# Minibinder substitutions against a Betaproteobacteria flavin reductase

The starting design is a helical, 66-residue minibinder that sits against a flavin reductase from Betaproteobacteria, mainly through helices 3 and 4 and the loop between them. None of these binders has been made or assayed; structures and outcomes alike are computed.

Target: MTPFNSQDLRKGFASFATGVTVITCIDEGLNPHGITISSFNTVSLEPPLILWSLKKHSRLMPWVEVGKKHLIHVLERSQEDLAMHFATVKVDQFASIDHKLAASGLTQIDHCVAYYECETVSVHLGGDHNIIVAKVINLKNHPEKEPLIFARSKFVGLDFSEIKFS

Starting design: MSEKERRLREAMREHGLTEEEIEEVIAAMRERGVDDPDEVEAALDEMAEGDPALLYAALVWWIRRQ

In silico complex, binder last:
């Protein structure tokens, strides 16, 4: 028995400010799927690796397992509705979303801060989630765009005003 | 309260929502006229596929768009 409950743990997790991503993949019929993920993080420059986590019994797991590709969209500060859309809508997710095919065949949503085309290289059990480690095959960056931030159960934007260096 | 609402409340607790968050979800349901707790519970289960930190915000957002 732990000295805390899941409610306290989840609330504590939400105190850690993160960026927000939408991750797209394709199924066996080439239909697109997307999911909002705040667990994205960097792993390595050489080889170029990232990670994110997904519930181990997620319907998406077959399409992001080892050898499968996915496209990670780092969301821009004005894209909070997009973040919530892919966190909540599970059927016909792209019917109301402007999107296009990237050169890889993955579904791309424009106006994001960054795009990572990834291929899963390993999957690790992390309790009720799988930790997905993926190699970055291709990337696009728009560093002039401000990222969407999630903290304290709210979407916020970064203020790039002065940071004091002493 | 109805048995369906009671089950929804228990499901929210199982997913780690606090009592304060649960009351906010119920309030949002009433404000928007979302009166089928089974539909909300199904949405909650689908949202739990992602990150636990986002769950409460996603559920409230979804309800307010119904």
């Amino acid at each position: 028995m732990t000295p805390f409950n899941s409610q306290d743990l989840r609330k504590g997790f939400a105190s850690f400010a993160t960026g927000v991503t939408v991750i797209t993949c394709i199924d066996e019929g080439l239909n697109p799927h997307g999911i909002t993920i705040s667990s994205f993080n960097t792993v390595s420059l050489e080889p170029p690796l990232i990670l994110w986590s997904l519930k181990k019994h997620s319907r998406l797991m077959p399409w992001v397992e080892v050898g499968k590709k996915h496209l990670i969209h780092v969301l821009e500060r004005s894209q909070e509705d997009l973040a919530m859309h892919f966190a909540t809508v599970k059927v016909d997710q792209f019917a109301s979303i402007d999107h296009k095919l990237a050169a890889s065949g993955l579904t791309q949503i424009d106006h994001c801060v960054a795009y990572y085309e990834c291929e899963t290289v390993s999957v690790h059990l992390g309790g009720d989630h799988n930790i997905i480690v993926a190699k970055v095959i291709n990337l696009k960056n728009h560093p002039e765009k401000e990222p969407l931030i999630f903290a304290r159960s709210k979407f916020v934007g970064l203020d790039f005003s002065e940071i004091k260096f002493s | 309260m109805s048995e369906k609402e009671r089950r929804l409340r228990e499901a929210m607790r199982e997913h780690g929502l606090t009592e304060e968050e649960i009351e906010e979800v119920i309030a949002a349901m009433r404000e928007r006229g979302v009166d089928d707790p089974d539909e909300v519970e199904a949405a909650l289960d689908e949202m739990a596929e992602g990150d636990p930190a986002l769950l409460y915000a996603a559920l409230v957002w979804w309800i307010r768009r119904q």

On binder helix 4, P52 and A53 meet target F13, L54 and A57 meet target F150, and W61 lies against target M84 and T88. Binder D51 hydrogen-bonds to target S38 and S39, while binder E21 forms salt bridges with target R10 and K11. Each candidate is compared with its parent, the best design so far.

## M47→Q and A58→I

Against the target, the M47→Q, A58→I candidate is predicted to perform worse than the parent. In the parent, binder M47 rests on target T88, and binder A58 grazes target M84, A87 and T88. The candidate cannot be placed reliably, so added polarity at 47 and crowding at 58 are only possible causes.

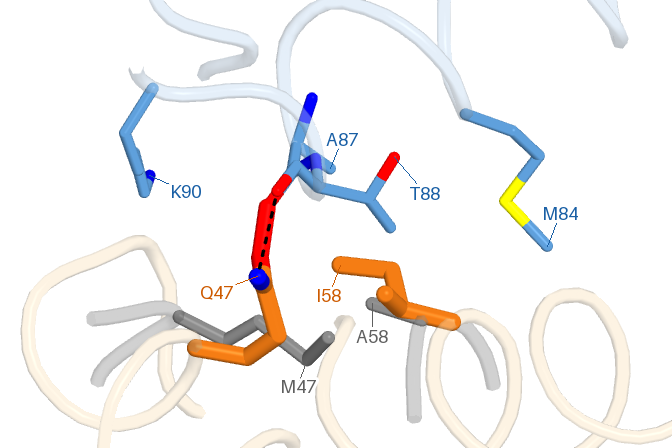
M47→Q and A58→I near target M84, A87, T88 and K90, with old side chains gray, new ones orange and target residues blue. Throughout, dashed lines are the polar contacts of just the one model drawn; the text follows the consensus of the predictions, so the two can differ.

## M47→A and A58→P

If we introduce M47→A and A58→P, we expect looser binding. No dependable bound arrangement emerges. Alanine removes most of the side chain that meets target T88, and proline may distort binder helix 4; either could be responsible.

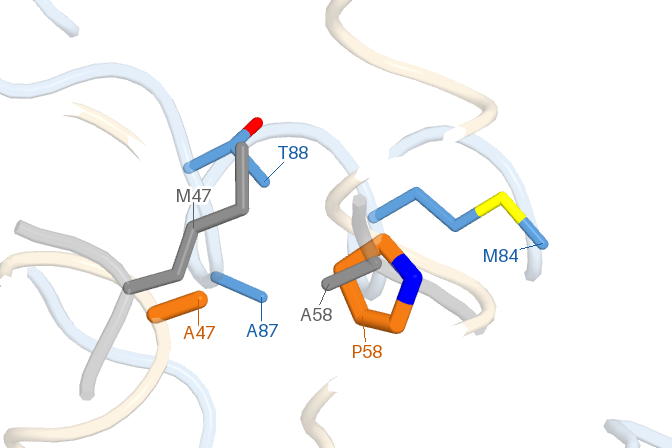
M47→A and A58→P beside target M84, A87 and T88.

## E46→L and Y56→R

The modelled interface after E46→L and Y56→R is plausibly less stable. Binder E46 originally lies against target K90, and binder Y56 brushes target R10 and S153. The new placement is uncertain, but removing an acid near lysine and adding a base near arginine could both be electrostatically unfavorable.

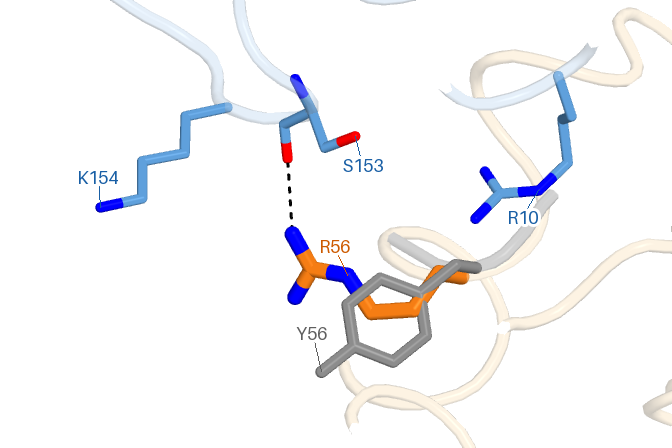
Y56→R near target R10, S153 and K154.

## E46→D and M47→F

The E46→D, M47→F candidate roughly keeps its predicted affinity. Binder D46 still meets target K90, and binder F47 still meets target T88, suggesting that another acid and another hydrophobic residue can fill these roles. Binder E49 gains a salt bridge to target K90, while binder D51 loses contact with target I37. The parent stays.

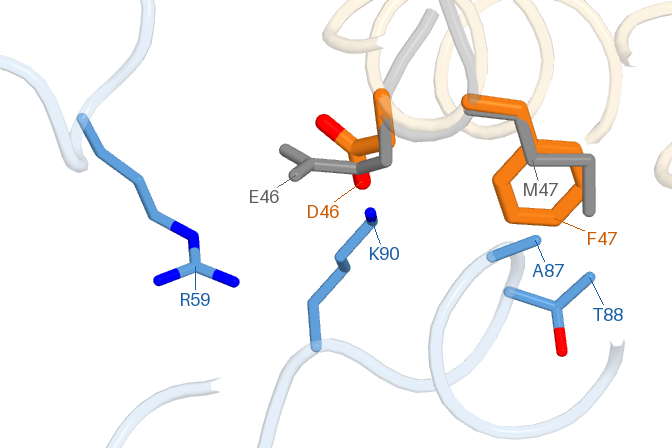
E46→D and M47→F with target R59, A87, T88 and K90.

## R13→H and P52→V

With R13→H and P52→V, the candidate is predicted to perform on par with the parent. Binder H13 keeps the backbone hydrogen bond to target Q7 and adds side-chain contact with it. Binder V52 reaches target R10 as well as F13. These additions bring no clear net benefit, and neither substitution is kept.

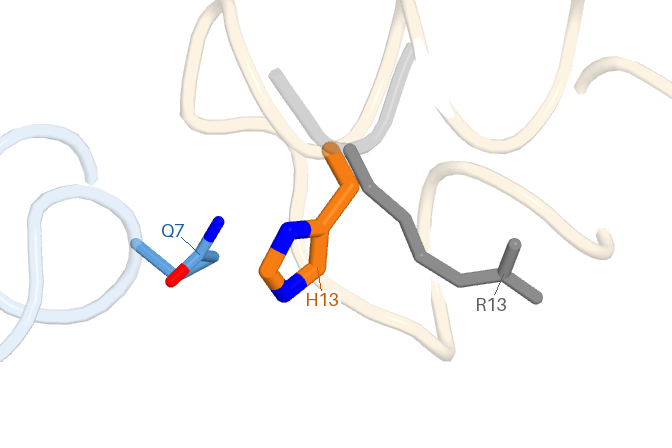
R13→H beside target Q7.

## L17→A and E46→T

If we introduce L17→A and E46→T, we expect steady binding. The backbone hydrogen bond to target Q7 moves from binder R13 to A17, and binder T46 maintains contact with target K90. Binder L54 gains target F155 while binder E49 releases target K55 and S58, perhaps an even exchange. The parent is unchanged.

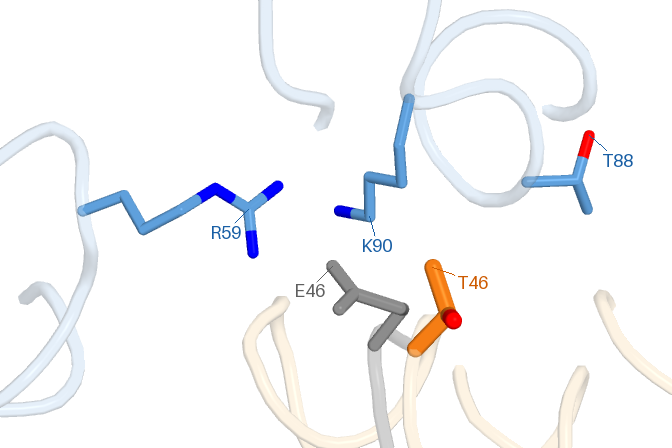
E46→T near target R59, T88 and K90.

## E49→G and D51→V

After E49→G and D51→V, the modelled interface is plausibly less stable, and its geometry is unresolved. Valine cannot reproduce the side-chain hydrogen bonds from binder D51 to target S38 and S39. Glycine may also loosen the end of helix 3, where binder E49 meets target K55, S58 and R59.

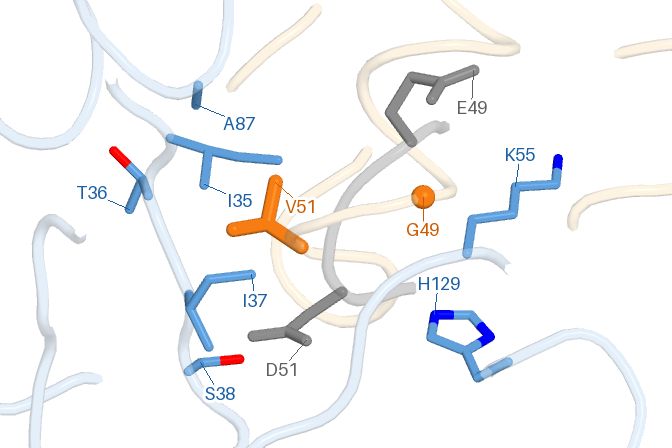
E49→G and D51→V with target residues including I37, S38, K55 and H129.

## L54→Y and A57→W

The L54→Y, A57→W candidate holds about the same predicted affinity. Binder Y54 extends beyond target T36 and F150 to I37, S38, M84 and F155. Binder W57 adds target M84, K154 and F155, and both new side chains hydrogen-bond to the target backbone. Contacts from binder R13 and E49 are lost, possibly offsetting the broader packing. The starting design remains the parent.

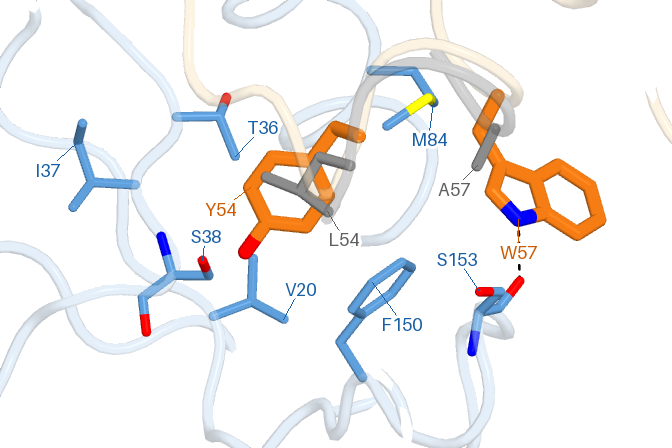
L54→Y and A57→W among target V20, T36, I37, S38, M84, F150 and S153.

## G16→L and L54→M

Against the target, the G16→L, L54→M candidate is predicted to do worse than the parent, and it has no trustworthy placement. Binder G16 hydrogen-bonds through its backbone to target R10, from a loop that may need glycine's flexibility. Methionine might also fit target T36 and F150 less well than leucine.

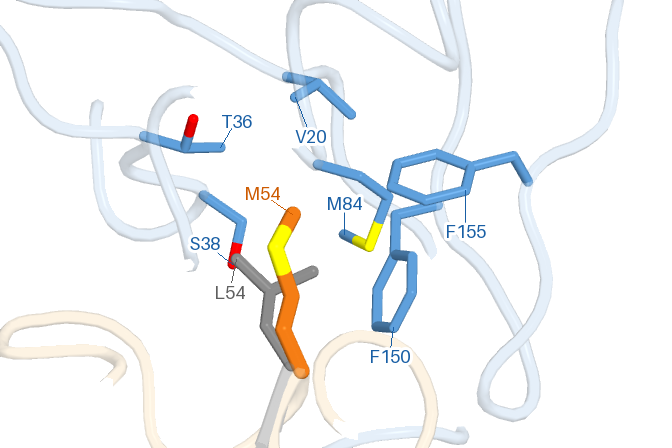
L54→M among target V20, T36, S38, M84, F150 and F155.

## E41→L and A53→M

If we introduce E41→L and A53→M, we expect much tighter binding, and this candidate becomes the parent. Binder M53 keeps alanine's contacts with target F13 and A14 and also reaches R10, probably filling space that a methyl group leaves open. Nearby, binder A48 and P52 gain backbone hydrogen bonds to target K55 and R10, respectively. Binder position 41 makes no consistent target contact before or after, though it could help indirectly.

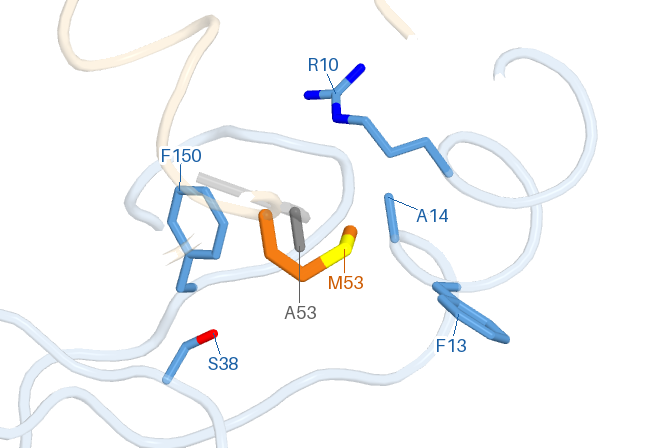
A53→M with target R10, F13, A14, S38 and F150.

## M53→A and Y56→F

The modelled interface after M53→A and Y56→F is plausibly less stable. Alanine gives up methionine's packing against target R10, F13 and A14, whereas binder F56 skims target R10 and S153 just as tyrosine does. With binder L41 still present, this points toward M53 as a contributor to the previous gain, although the substitution at 56 prevents a clean test.

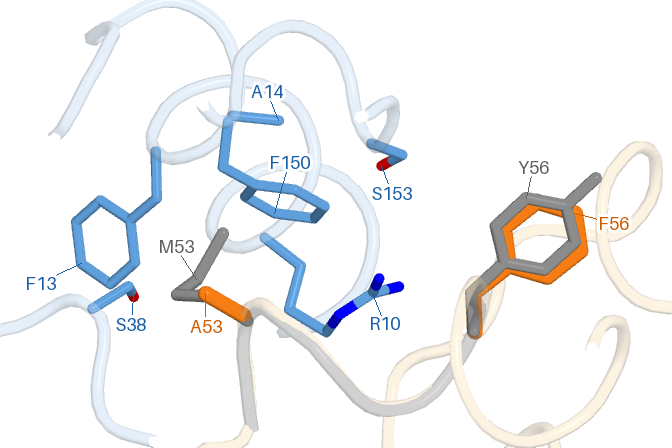
M53→A and Y56→F near target R10, F13, A14 and S153.

## L54→Q and A57→Q

The L54→Q, A57→Q candidate loses a great deal of predicted affinity. Both glutamines touch target F150 and F155, and binder Q57 hydrogen-bonds to the backbone of target S153, but binder position 54 loses target T36. Burying polar amides against aromatic rings probably costs more in lost hydration than the contacts repay.

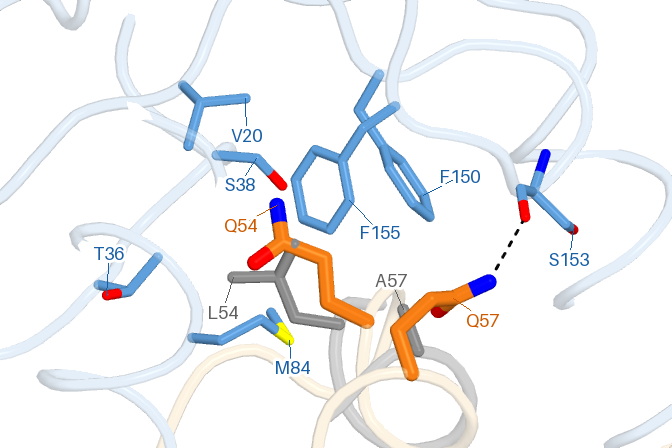
L54→Q and A57→Q with target T36, M84, F150, S153 and F155.

## M53→G and Y56→N

With M53→G and Y56→N, the candidate is predicted to perform far worse than the parent. Where it sits is unclear. Glycine leaves no side chain for target R10, F13 and A14, and both new residues are poor helix formers, so binder helix 4 may also weaken.

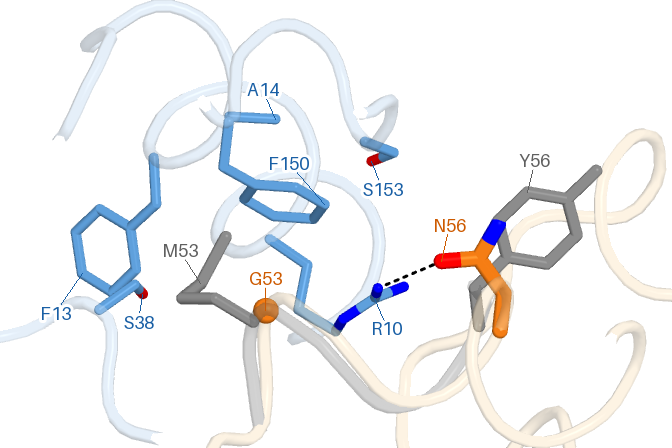
M53→G and Y56→N near target R10, F13, A14 and S153.

## D45→N and M47→I

If we introduce D45→N and M47→I, we expect tighter binding, and both carry forward into the new parent. Binder I47 rests on target T88 as methionine does, and binder position 45 has no lasting target contact in either form. The contacts do not explain the gain, though the less flexible isoleucine may pack at a lower entropic cost.

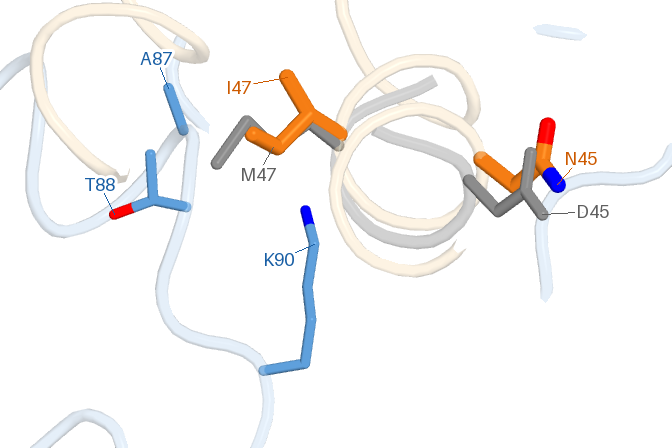
D45→N and M47→I with target A87, T88 and K90.

## G16→S and A48→E

After G16→S and A48→E, the modelled interface is plausibly less stable. Both positions keep their backbone hydrogen bonds, while binder S16 adds a hydrogen bond to target S6 and binder E48 a salt bridge to target K55. Binder E21, however, loses its hydrogen bond to target S153. As with G16→L, replacing glycine may strain the loop.

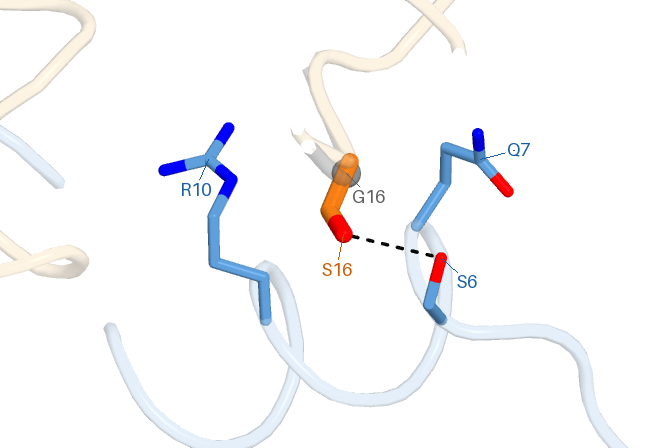
G16→S beside target S6, Q7 and R10.

## L54→F and Y56→G

The L54→F, Y56→G candidate gains predicted affinity and replaces the parent. Binder F54 retains leucine's contacts with target T36, F150 and F155 and adds V20, I37, S38 and M84, consistent with a ring filling a largely nonpolar pocket. Binder G56 gives up only glancing contact, and binder E24 gains a salt bridge to target K154. Tyrosine at 54 reaches the same pocket without a net gain in a different background, so its hydroxyl or the accompanying substitutions may matter.

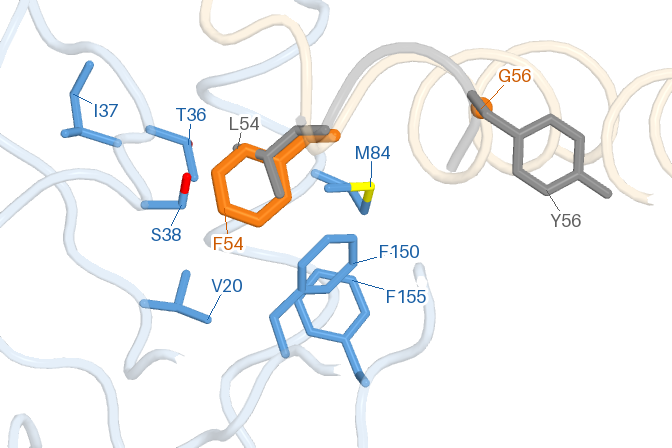
L54→F and Y56→G with target V20, T36, I37, S38, M84, F150 and F155.

## E41→L, D45→N, M47→I, A53→M, L54→F and Y56→G together

The best design overall carries these substitutions. It is predicted to bind far better than the starting design, and its interface is modelled with confidence.

Final design: MSEKERRLREAMREHGLTEEEIEEVIAAMRERGVDDPDEVLAALNEIAEGDPMFLGAALVWWIRRQ

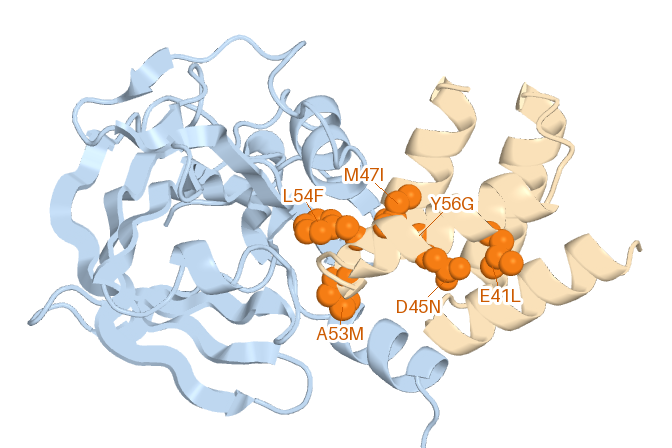
The final complex, with the target pale blue, the binder pale orange and side chains that differ from the start as orange spheres.

The predictions favor large hydrophobic side chains early in binder helix 4: methionine at 53 against target F13 and A14, and phenylalanine at 54 in the pocket lined by target V20, M84, F150 and F155. A hydrophobic residue at binder 47, here isoleucine, covers target T88 alongside binder W61. Around this core, the favored design keeps binder G16 and E21 at target R10, binder D51 at target S38, and binder E24 at target K154. Binder position 56 does not appear to need a side chain.

The predictions disfavor shrinking binder 53, placing glutamines at 54 and 57, replacing glycine at 16, and stripping the acids from 49 and 51. They also disfavor a small or polar residue at 47 combined with isoleucine or proline at 58. Because substitutions come in pairs, each single-position preference is an inference, and added contacts alone do not guarantee better predicted binding.